User: How does this antibody Fv sit on its target, a helix-turn-helix domain-containing protein from Sinorhizobium?

Starting design: VH: QVQLQESGPGLVKPSETLSLTCTVSGFDIDDVMIHWVRQAPGKGLEWLGVITDERDTYYNTPFTSRLTISVDTSKNQFSLKLSSVTAADTAVYYCARNADIDNWHWGQGTLVTVSS VL: EIVLTQSPDFQSVTPKEKVTITCRASQSVSKYLHWYQQKPDQSPKLLIKHVSELVSGIPSRFSGSGSGTDFTLTINSLEAEDAATYYCQQIFYKPPTFGQGTKLEIK

Target: MRRSQADKDVDATVGTNIRRFREISGISQKKLGDAIGVTFQQVQKYESGKDRISASKLVETARALGCDLNSLFAGIEIGDVTLAFPDHSTAALKLAANFDRIASSEQRAAIVLLVAALATPKNKPQLGIGPFRHWQFRDELSRSAA

Backbone model:
């Protein structure tokens, strides 16, 4: 199947990220190939962007390298957003996973409100403007409860 | 058993080239990446460079003009050459390989003194 | 280059007490932060990888925590043999870099 130039650019970026995290992990192209069920030559093609890697092989690659799957997409633009490496704490990740398992939307909303109330604003001091501070806080939590 | 042993001259004169070897055993020399790290007396650890399984080399920026890392597969040896040395290059030099994901096995290190 | 700043540079501690060493990165290194112990005239010994993963054979009194830019090594109930210099290391960006070290002495 022929790839557009945009597809080739994405595949090259993914390949560069695979090589980066393989070199961080310190395993050879052969050992990665063994781990994901392809030849070392196929790993070379993935890393150079010459071949498109399937989503399933990409997941296997992330598992073999011990990296977050999102890390393999770092530097790719989606609209106005460039993907970046995640850096959330282990506790934050556990909280997020458990939050999604709360069946009650009211309980999820309450938790969002509690967390927002306890959080220290990053890089923005809390300079309240009288009555509007309460409304701004509530509106944000209502939107995030979905 | 995986083993790494650094060896070198001990003493090198200023302006000359420091040459070290890292002799390896217990694994396929083509399946590893070898890092070089040094530590000046009483100082911290400084990464010098790496040679990959594809034989690409990456050097720390201050050393790009003076440092060469290579491999001789027939001798099971990795080599480091640092040209134009000064007293600031006096250090214990280590080679290290990845043992598992992100886990390094370090050699014992070898002291190199740069002195007239 | 990613600068890792450890605190404190030096600490003298009574046996059995808890010790906390911090490491701050100049930018996020994700989970790719490791802790080493180095005793005089020895090569560095890996204690903890990926922030909090205790290496096989390392006593459970060692633990690590943190994420992104702020990391902590904790030694619960310090033992005499823990007198050493401790380094954090990041491998997320080339070049890999080390903190300046924290020297622990036991009273």
């Amino acid at each position: 199947m022929r790839r557009s130039q945009a597809d080739k650019d994405v595949d090259a970026t993914v390949g560069t990220n695979i090589r980066r995290f393989r070199e961080i992990s310190g395993i050879s192209q052969k050992k990665l190939g063994d781990a994901i069920g392809v030849t070392f030559q196929q790993v070379q093609k993935y890393e150079s962007g010459k071949d498109r890697i399937s989503a399933s092989k990409l997941v296997e690659t992330a598992r073999a390298l011990g990296c977050d799957l999102n890390s393999l997409f770092a530097g790719i633009e989606i609209g106005d957003v460039t993907l970046a490496f995640p850096d959330h704490s282990t506790a934050a990740l556990k909280l997020a996973a458990n939050f999604d398992r709360i069946a009650s939307s009211e309980q999820r909303a309450a938790i969002v409100l509690l967390v927002a109330a306890l959080a220290t604003p990053k890089n923005k001091p809390q300079l309240g403007i009288g009555p509007f501070r309460h409304w701004q806080f509530r509106d944000e939590l209502s939107r995030s409860a979905a | 058993q995986v083993q790494l042993q650094e060896s070198g001259p001990g003493l090198v004169k200023p302006s000359e080239t420091l040459s070290l070897t890292c002799t390896v055993s217990g694994f396929d020399i083509d399946d590893v990446m070898i890092h070089w790290v040094r530590q000046a007396p009483g100082k911290g650890l400084e990464w010098l460079g790496v040679i990959t399984d594809e034989r690409d080399t990456y050097y720390n920026t201050p050393f790009t003009s003076r440092l060469t890392i290579s491999v001789d597969t027939s001798k099971n040896q990795f080599s480091l050459k640092l040209s134009s040395v000064t007293a600031a290059d006096t250090a214990v030099y280590y080679c290290a390989r990845n043992a598992d994901i992100d886990n390094w096995h370090w050699g014992q290190g070898t002291l190199v003194t740069v002195s007239s | 280059e990613i600068v890792l700043t450890q605190s404190p540079d030096f600490q003298s501690v009574t046996p059995k007490e808890k010790v906390t060493i911090t490491c701050r990165a100049s930018q996020s290194v994700s989970k790719y932060l490791h802790w080493y112990q180095q005793k005089p005239d020895q090569s560095p010994k890996l204690l903890i990888k990926h922030v909090s993963e205790l290496v096989s054979g390392i006593p459970s009194r060692f633990s690590g925590s943190g994420s992104g830019t702020d990391f902590t090594l904790t030694i619960n109930s310090l033992e005499a043999e823990d007198a050493a210099t401790y380094y954090c290391q990041q491998i997320f960006y080339k070049p890999p870099t080390f903190g300046q070290g924290t020297k622990l002495e036991i009273k």

Model: It covers two target helices and the loop between them. Numbering is sequential along each chain; H: and L: mark the heavy and light chains, and target residues have no prefix. All structures and binding effects here are computed, not measured.

In CDR-H2, H:Asp53 and H:Glu54 form salt bridges with Arg22, and H:Asp56 with Arg19. CDR-H1 and CDR-H3 meet the loop around Gly26, while L:Tyr32, L:Ile91 and L:Phe92 cover the hydrophobic patch at Phe21 and Ile24. Each round is compared with the reference, the best design so far.

User: What does H:I101R do?

Model: H:Ile101, in CDR-H3, rests against Ser25 and Ile27. With arginine, the modelled interaction gets much stronger, and this becomes the reference. H:Arg101 contacts Leu65 and takes over a backbone hydrogen bond to Ser25 from H:Asp102. Nearby, H:Asp100 gains a salt bridge with Lys31 and H:Asn98 bonds to the Ile24 backbone, suggesting that the whole loop sits better.

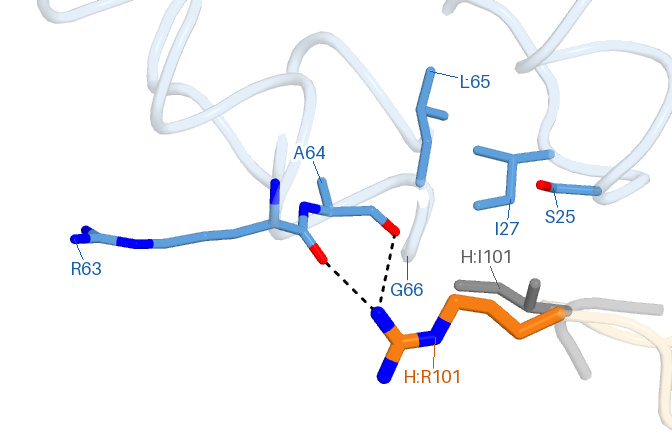
H:I101R near target Ser25, Ile27 and Leu65 (blue), with the old side chain (gray) overlaid on the pose of the new one (orange). Here and below, any dashes link polar atoms that lie close in one sampled model; only those that persist from model to model count as bonds in the text.

User: And H:R55S with H:Y58I?

Model: In CDR-H2, H:Arg55 has no lasting target contact, and H:Tyr58 only grazes Arg19 and Glu23. The modelled interface deteriorates, so the pair is dropped. Neither new residue engages the target, and the pose shifts. The contacts don't explain the loss.

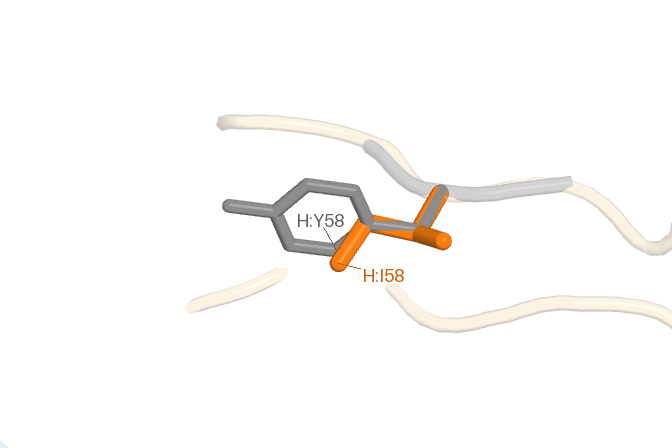
H:Y58I, with the old binder overlaid on the new pose and no target residue close enough to draw.

User: What about H:E54G?

Model: H:Glu54 pairs with Arg19 and Arg22 and hydrogen-bonds to Gln29, but lies near the acidic Glu23 and Glu47. Glycine is predicted to be tolerated, and the reference stays. Those contacts vanish, the pose moves, and L:Ser28 gains a hydrogen bond to Asp87. Lost attraction and relieved repulsion may roughly cancel.

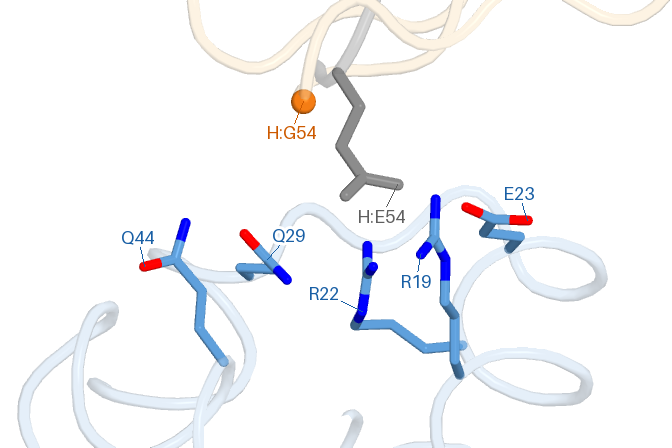
H:E54G beside Arg19, Arg22, Glu23 and Gln29.

User: How does H:D100I with L:Y32F fare?

Model: H:Asp100 makes the Lys31 salt bridge, and L:Tyr32, in CDR-L1, lies against Phe21 and Ile24. The pair is predicted to be severely damaging and is not kept. No reliable pose emerges. The mutations remove a charge and a hydroxyl, but neither can be blamed separately.

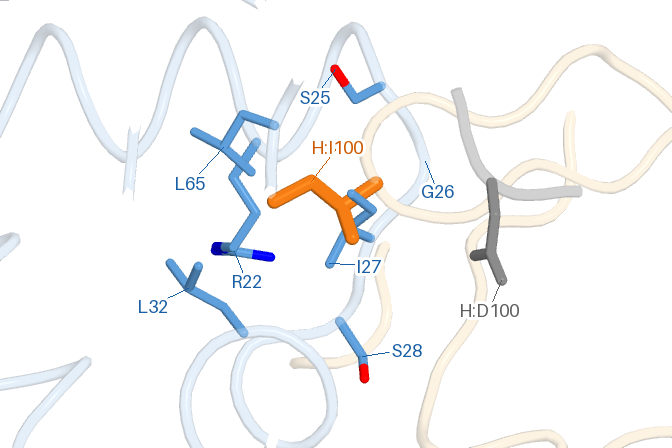
H:D100I overlaid on the earlier pose, near Ser25, Gly26, Ile27 and Ser28.

User: What happens with H:Y58T?

Model: H:Tyr58 brushes Arg19 and Glu23. With threonine, the modelled interaction is about the same, leaving the reference in place. Threonine makes no persistent contact, so the ring seems dispensable.

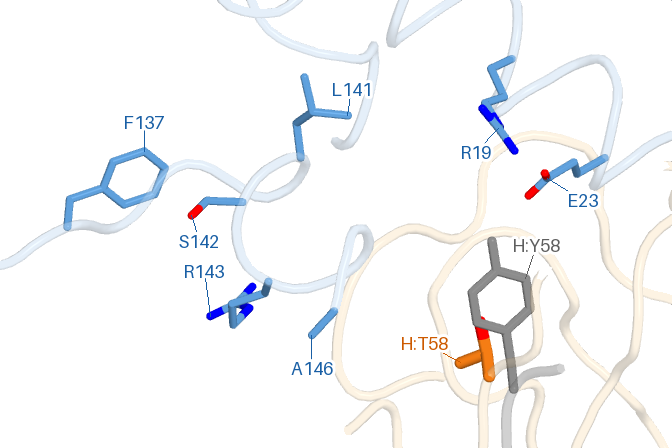
H:Y58T with Arg19, Glu23, Phe137 and Arg143.

User: And H:D31N?

Model: H:Asp31, in CDR-H1, touches Ser28 and hydrogen-bonds to it. The modelled interaction gets far weaker, so aspartate stays. The variant cannot be placed with confidence. Asparagine is similar in size but neutral, which suggests that negative charge matters near Lys30 and Lys31.

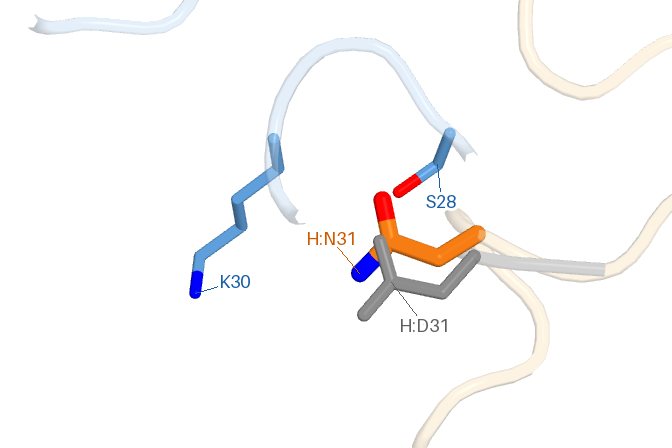
H:D31N overlaid on the earlier pose, beside Ser28 and Lys30.

User: What does L:F92T do?

Model: L:Phe92, in CDR-L3, nestles against Arg20, Phe21 and Phe85, and its backbone bonds to Arg20. The modelled interface deteriorates sharply, and the mutation is discarded. The pose is too uncertain to read, but a small polar side chain probably cannot cover this aromatic patch.

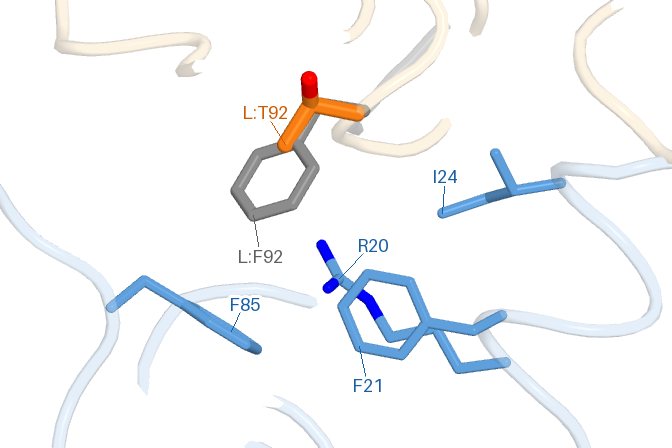
L:F92T overlaid on the earlier pose, among Arg20, Phe21, Ile24 and Phe85.

User: How about H:D53T with H:D100K?

Model: H:Asp53 pairs with Arg22, touches Ser28 and bonds to the Gln29 backbone; H:Asp100 pairs with Lys31. The combination is predicted to be tolerated, and the reference is unchanged. Threonine keeps only the Ser28 contact, and lysine finds no stable partner. As the pose shifts, H:Glu54 loses its bonds to Arg19 and Gln29 but moves away from Glu47, while L:Tyr93 reaches Arg20. Neither aspartate's salt bridge appears essential in this setting.

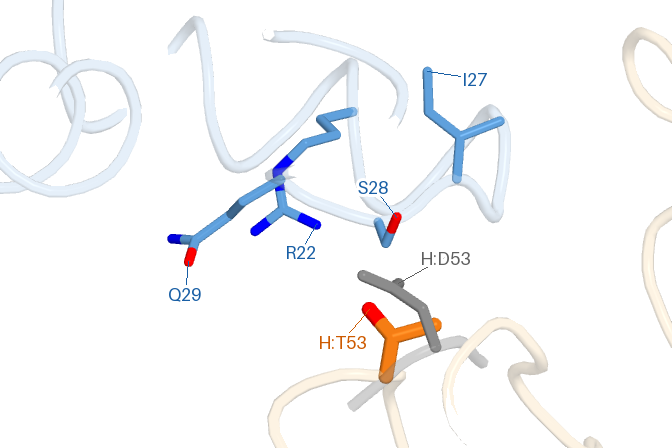
H:D53T near Arg22, Ile27, Ser28 and Gln29.

User: And H:D53E?

Model: This replaces the same aspartate that contacts Arg22, Ser28 and Gln29. The modelled interaction gets much weaker, so the reference stands. Glutamate touches Ser28 and bonds to its backbone but misses Arg22, and the pose shifts. The previous round lost that bridge too, with the same changes elsewhere, so the contacts don't explain the difference. The longer side chain may simply fit poorly.

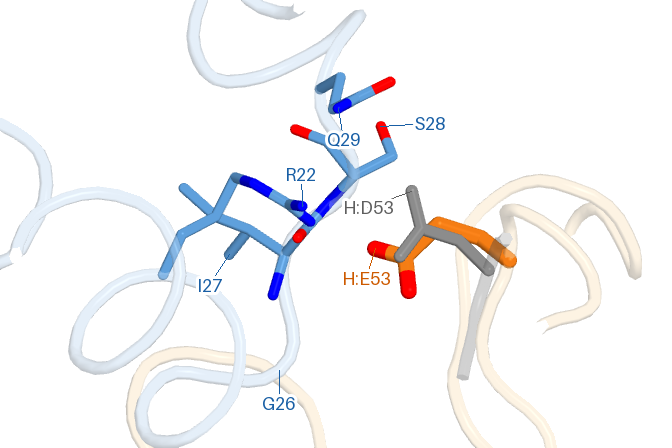
H:D53E near Arg22, Gly26, Ser28 and Gln29.

User: What comes of H:M33F with L:S30D?

Model: H:Met33, in CDR-H1, lies on Glu23 and Gly26, while L:Ser30, in CDR-L1, has no regular partner. The modelled interface improves, and both mutations enter the reference. H:Phe33 keeps methionine's contacts and adds Ile27, whereas L:Asp30 just skims Ser71. Backbone hydrogen bonds also form from H:Asp100 to Gly26 and from H:Asp102 to Ser25. The rigid ring may fill the space over the target loop better, though this round doesn't isolate its effect.

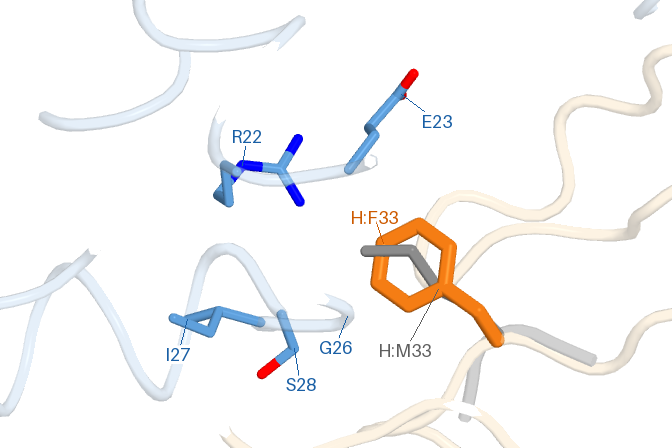
H:M33F beside Glu23, Gly26 and Ile27.

User: What about H:E54Q with H:R101L?

Model: H:Glu54 now pairs with Arg22 and bonds to Gln29, and H:Arg101 bonds to the backbones of Ser25, Arg63 and Ala64. The pair is predicted to be damaging and is set aside. Glutamine bonds to Gln29 and Gln44 but cannot make a salt bridge. Leucine keeps the Ser25 bond and touches Ile27 and Leu65, but the Arg63 and Ala64 bonds go, as does the one between H:Asp100 and Gly26. Since H:E54G was tolerated, losing arginine is the likelier cause.

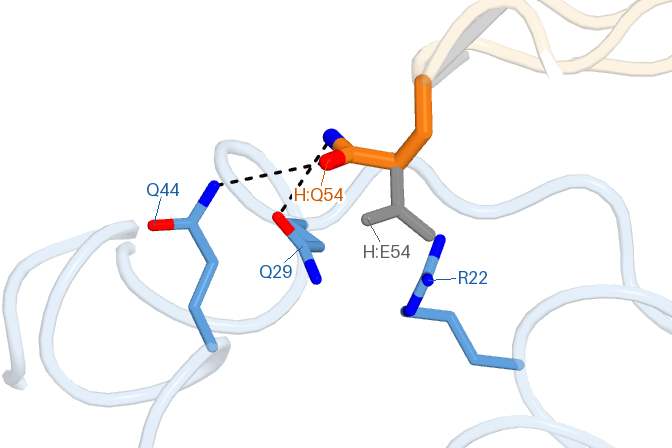
H:E54Q near Arg22, Gln29 and Gln44, with the old binder overlaid on the new pose.

User: And H:Y58Q?

Model: H:Tyr58 makes only glancing contact with Glu23. The modelled interface holds roughly steady, and the reference keeps tyrosine. Glutamine hydrogen-bonds to Glu23 without evident benefit, again suggesting a peripheral position.

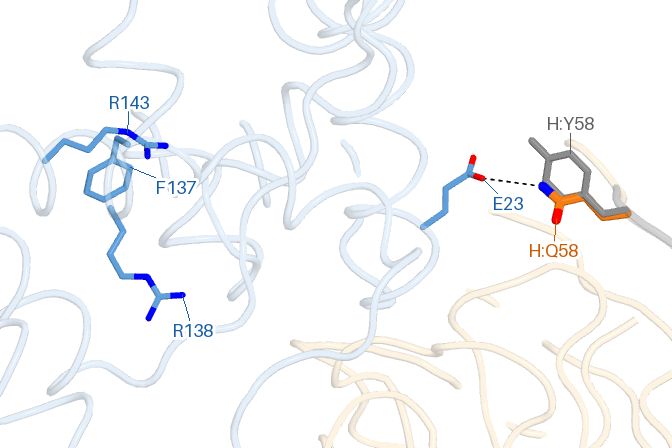
H:Y58Q with Glu23, Phe137, Arg138 and Arg143.

User: How does L:F92L with L:K94Y fare?

Model: Here L:Phe92 bonds to Arg20 through its backbone and meets Phe21, Pro131 and Phe132; nearby L:Lys94 grazes Glu23. The modelled interaction gets far weaker, and neither mutation is kept. Leucine retains only Arg20 and Phe21, tyrosine makes no lasting contact, and CDR-H3 loses hydrogen bonds to Ile24, Arg63 and Ala64. Together with L:F92T, this suggests that the aromatic ring matters, although L:K94Y may contribute.

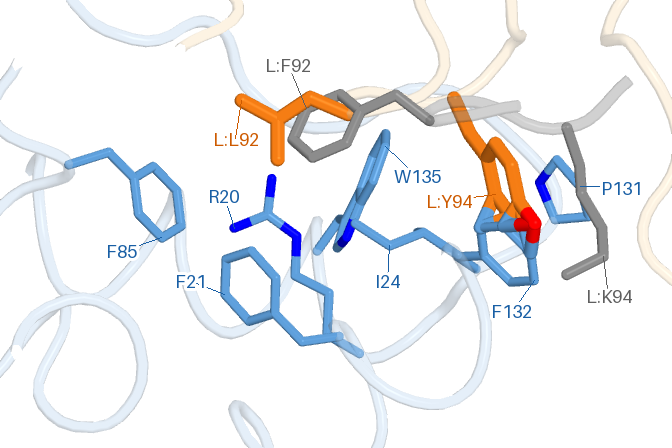
L:F92L and L:K94Y with Arg20, Phe21, Pro131 and Phe132.

User: What does H:D102N do?

Model: H:Asp102, in CDR-H3, sits against Ser25, and their backbones share a hydrogen bond. The mutation is predicted to be advantageous and joins the reference. Asparagine keeps these contacts and bonds to the Ile24 backbone in place of H:Asn98. Its amide can donate a hydrogen bond, so it probably suits the carbonyls at this helix end better than a negative charge does.

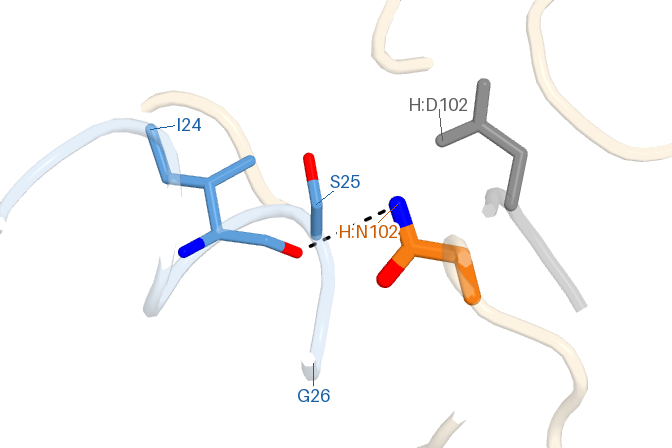
H:D102N beside Ile24, Ser25 and Gly26.

User: Which design is best overall?

Model: The one carrying H:M33F, H:I101R, H:D102N and L:S30D. Its modelled interaction is much stronger than the starting design's, and its interface is predicted with confidence.

Final design: VH: QVQLQESGPGLVKPSETLSLTCTVSGFDIDDVFIHWVRQAPGKGLEWLGVITDERDTYYNTPFTSRLTISVDTSKNQFSLKLSSVTAADTAVYYCARNADRNNWHWGQGTLVTVSS VL: EIVLTQSPDFQSVTPKEKVTITCRASQSVDKYLHWYQQKPDQSPKLLIKHVSELVSGIPSRFSGSGSGTDFTLTINSLEAEDAATYYCQQIFYKPPTFGQGTKLEIK

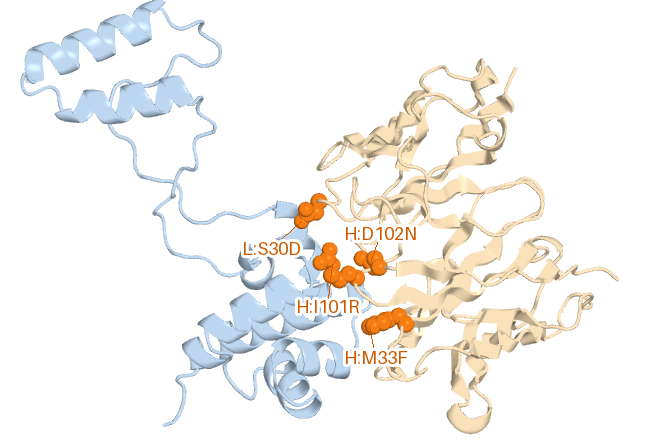
The final complex, with the target pale blue, the binder pale orange and the mutated side chains as orange spheres.

User: So what does this target want from a binder?

Model: The predictions favor a CDR-H3 that hydrogen-bonds to the target backbone from Ile24 to Gly26, with donor side chains at H:Arg101 and H:Asn102. They also favor the aromatic L:Phe92 against Phe21, the acidic H:Asp31 near Ser28 and Lys31, and a short residue such as H:Asp53 beside Ser28. H:Phe33 over the target loop is favored too, though only assessed alongside L:Asp30.

H:Glu54 and H:Tyr58 allow some variation. The predictions argue against shrinking L:Phe92, neutralizing H:Asp31 or lengthening H:Asp53. They also disfavor three combinations: H:D100I with L:Y32F, H:E54Q with H:R101L, and H:R55S with H:Y58I.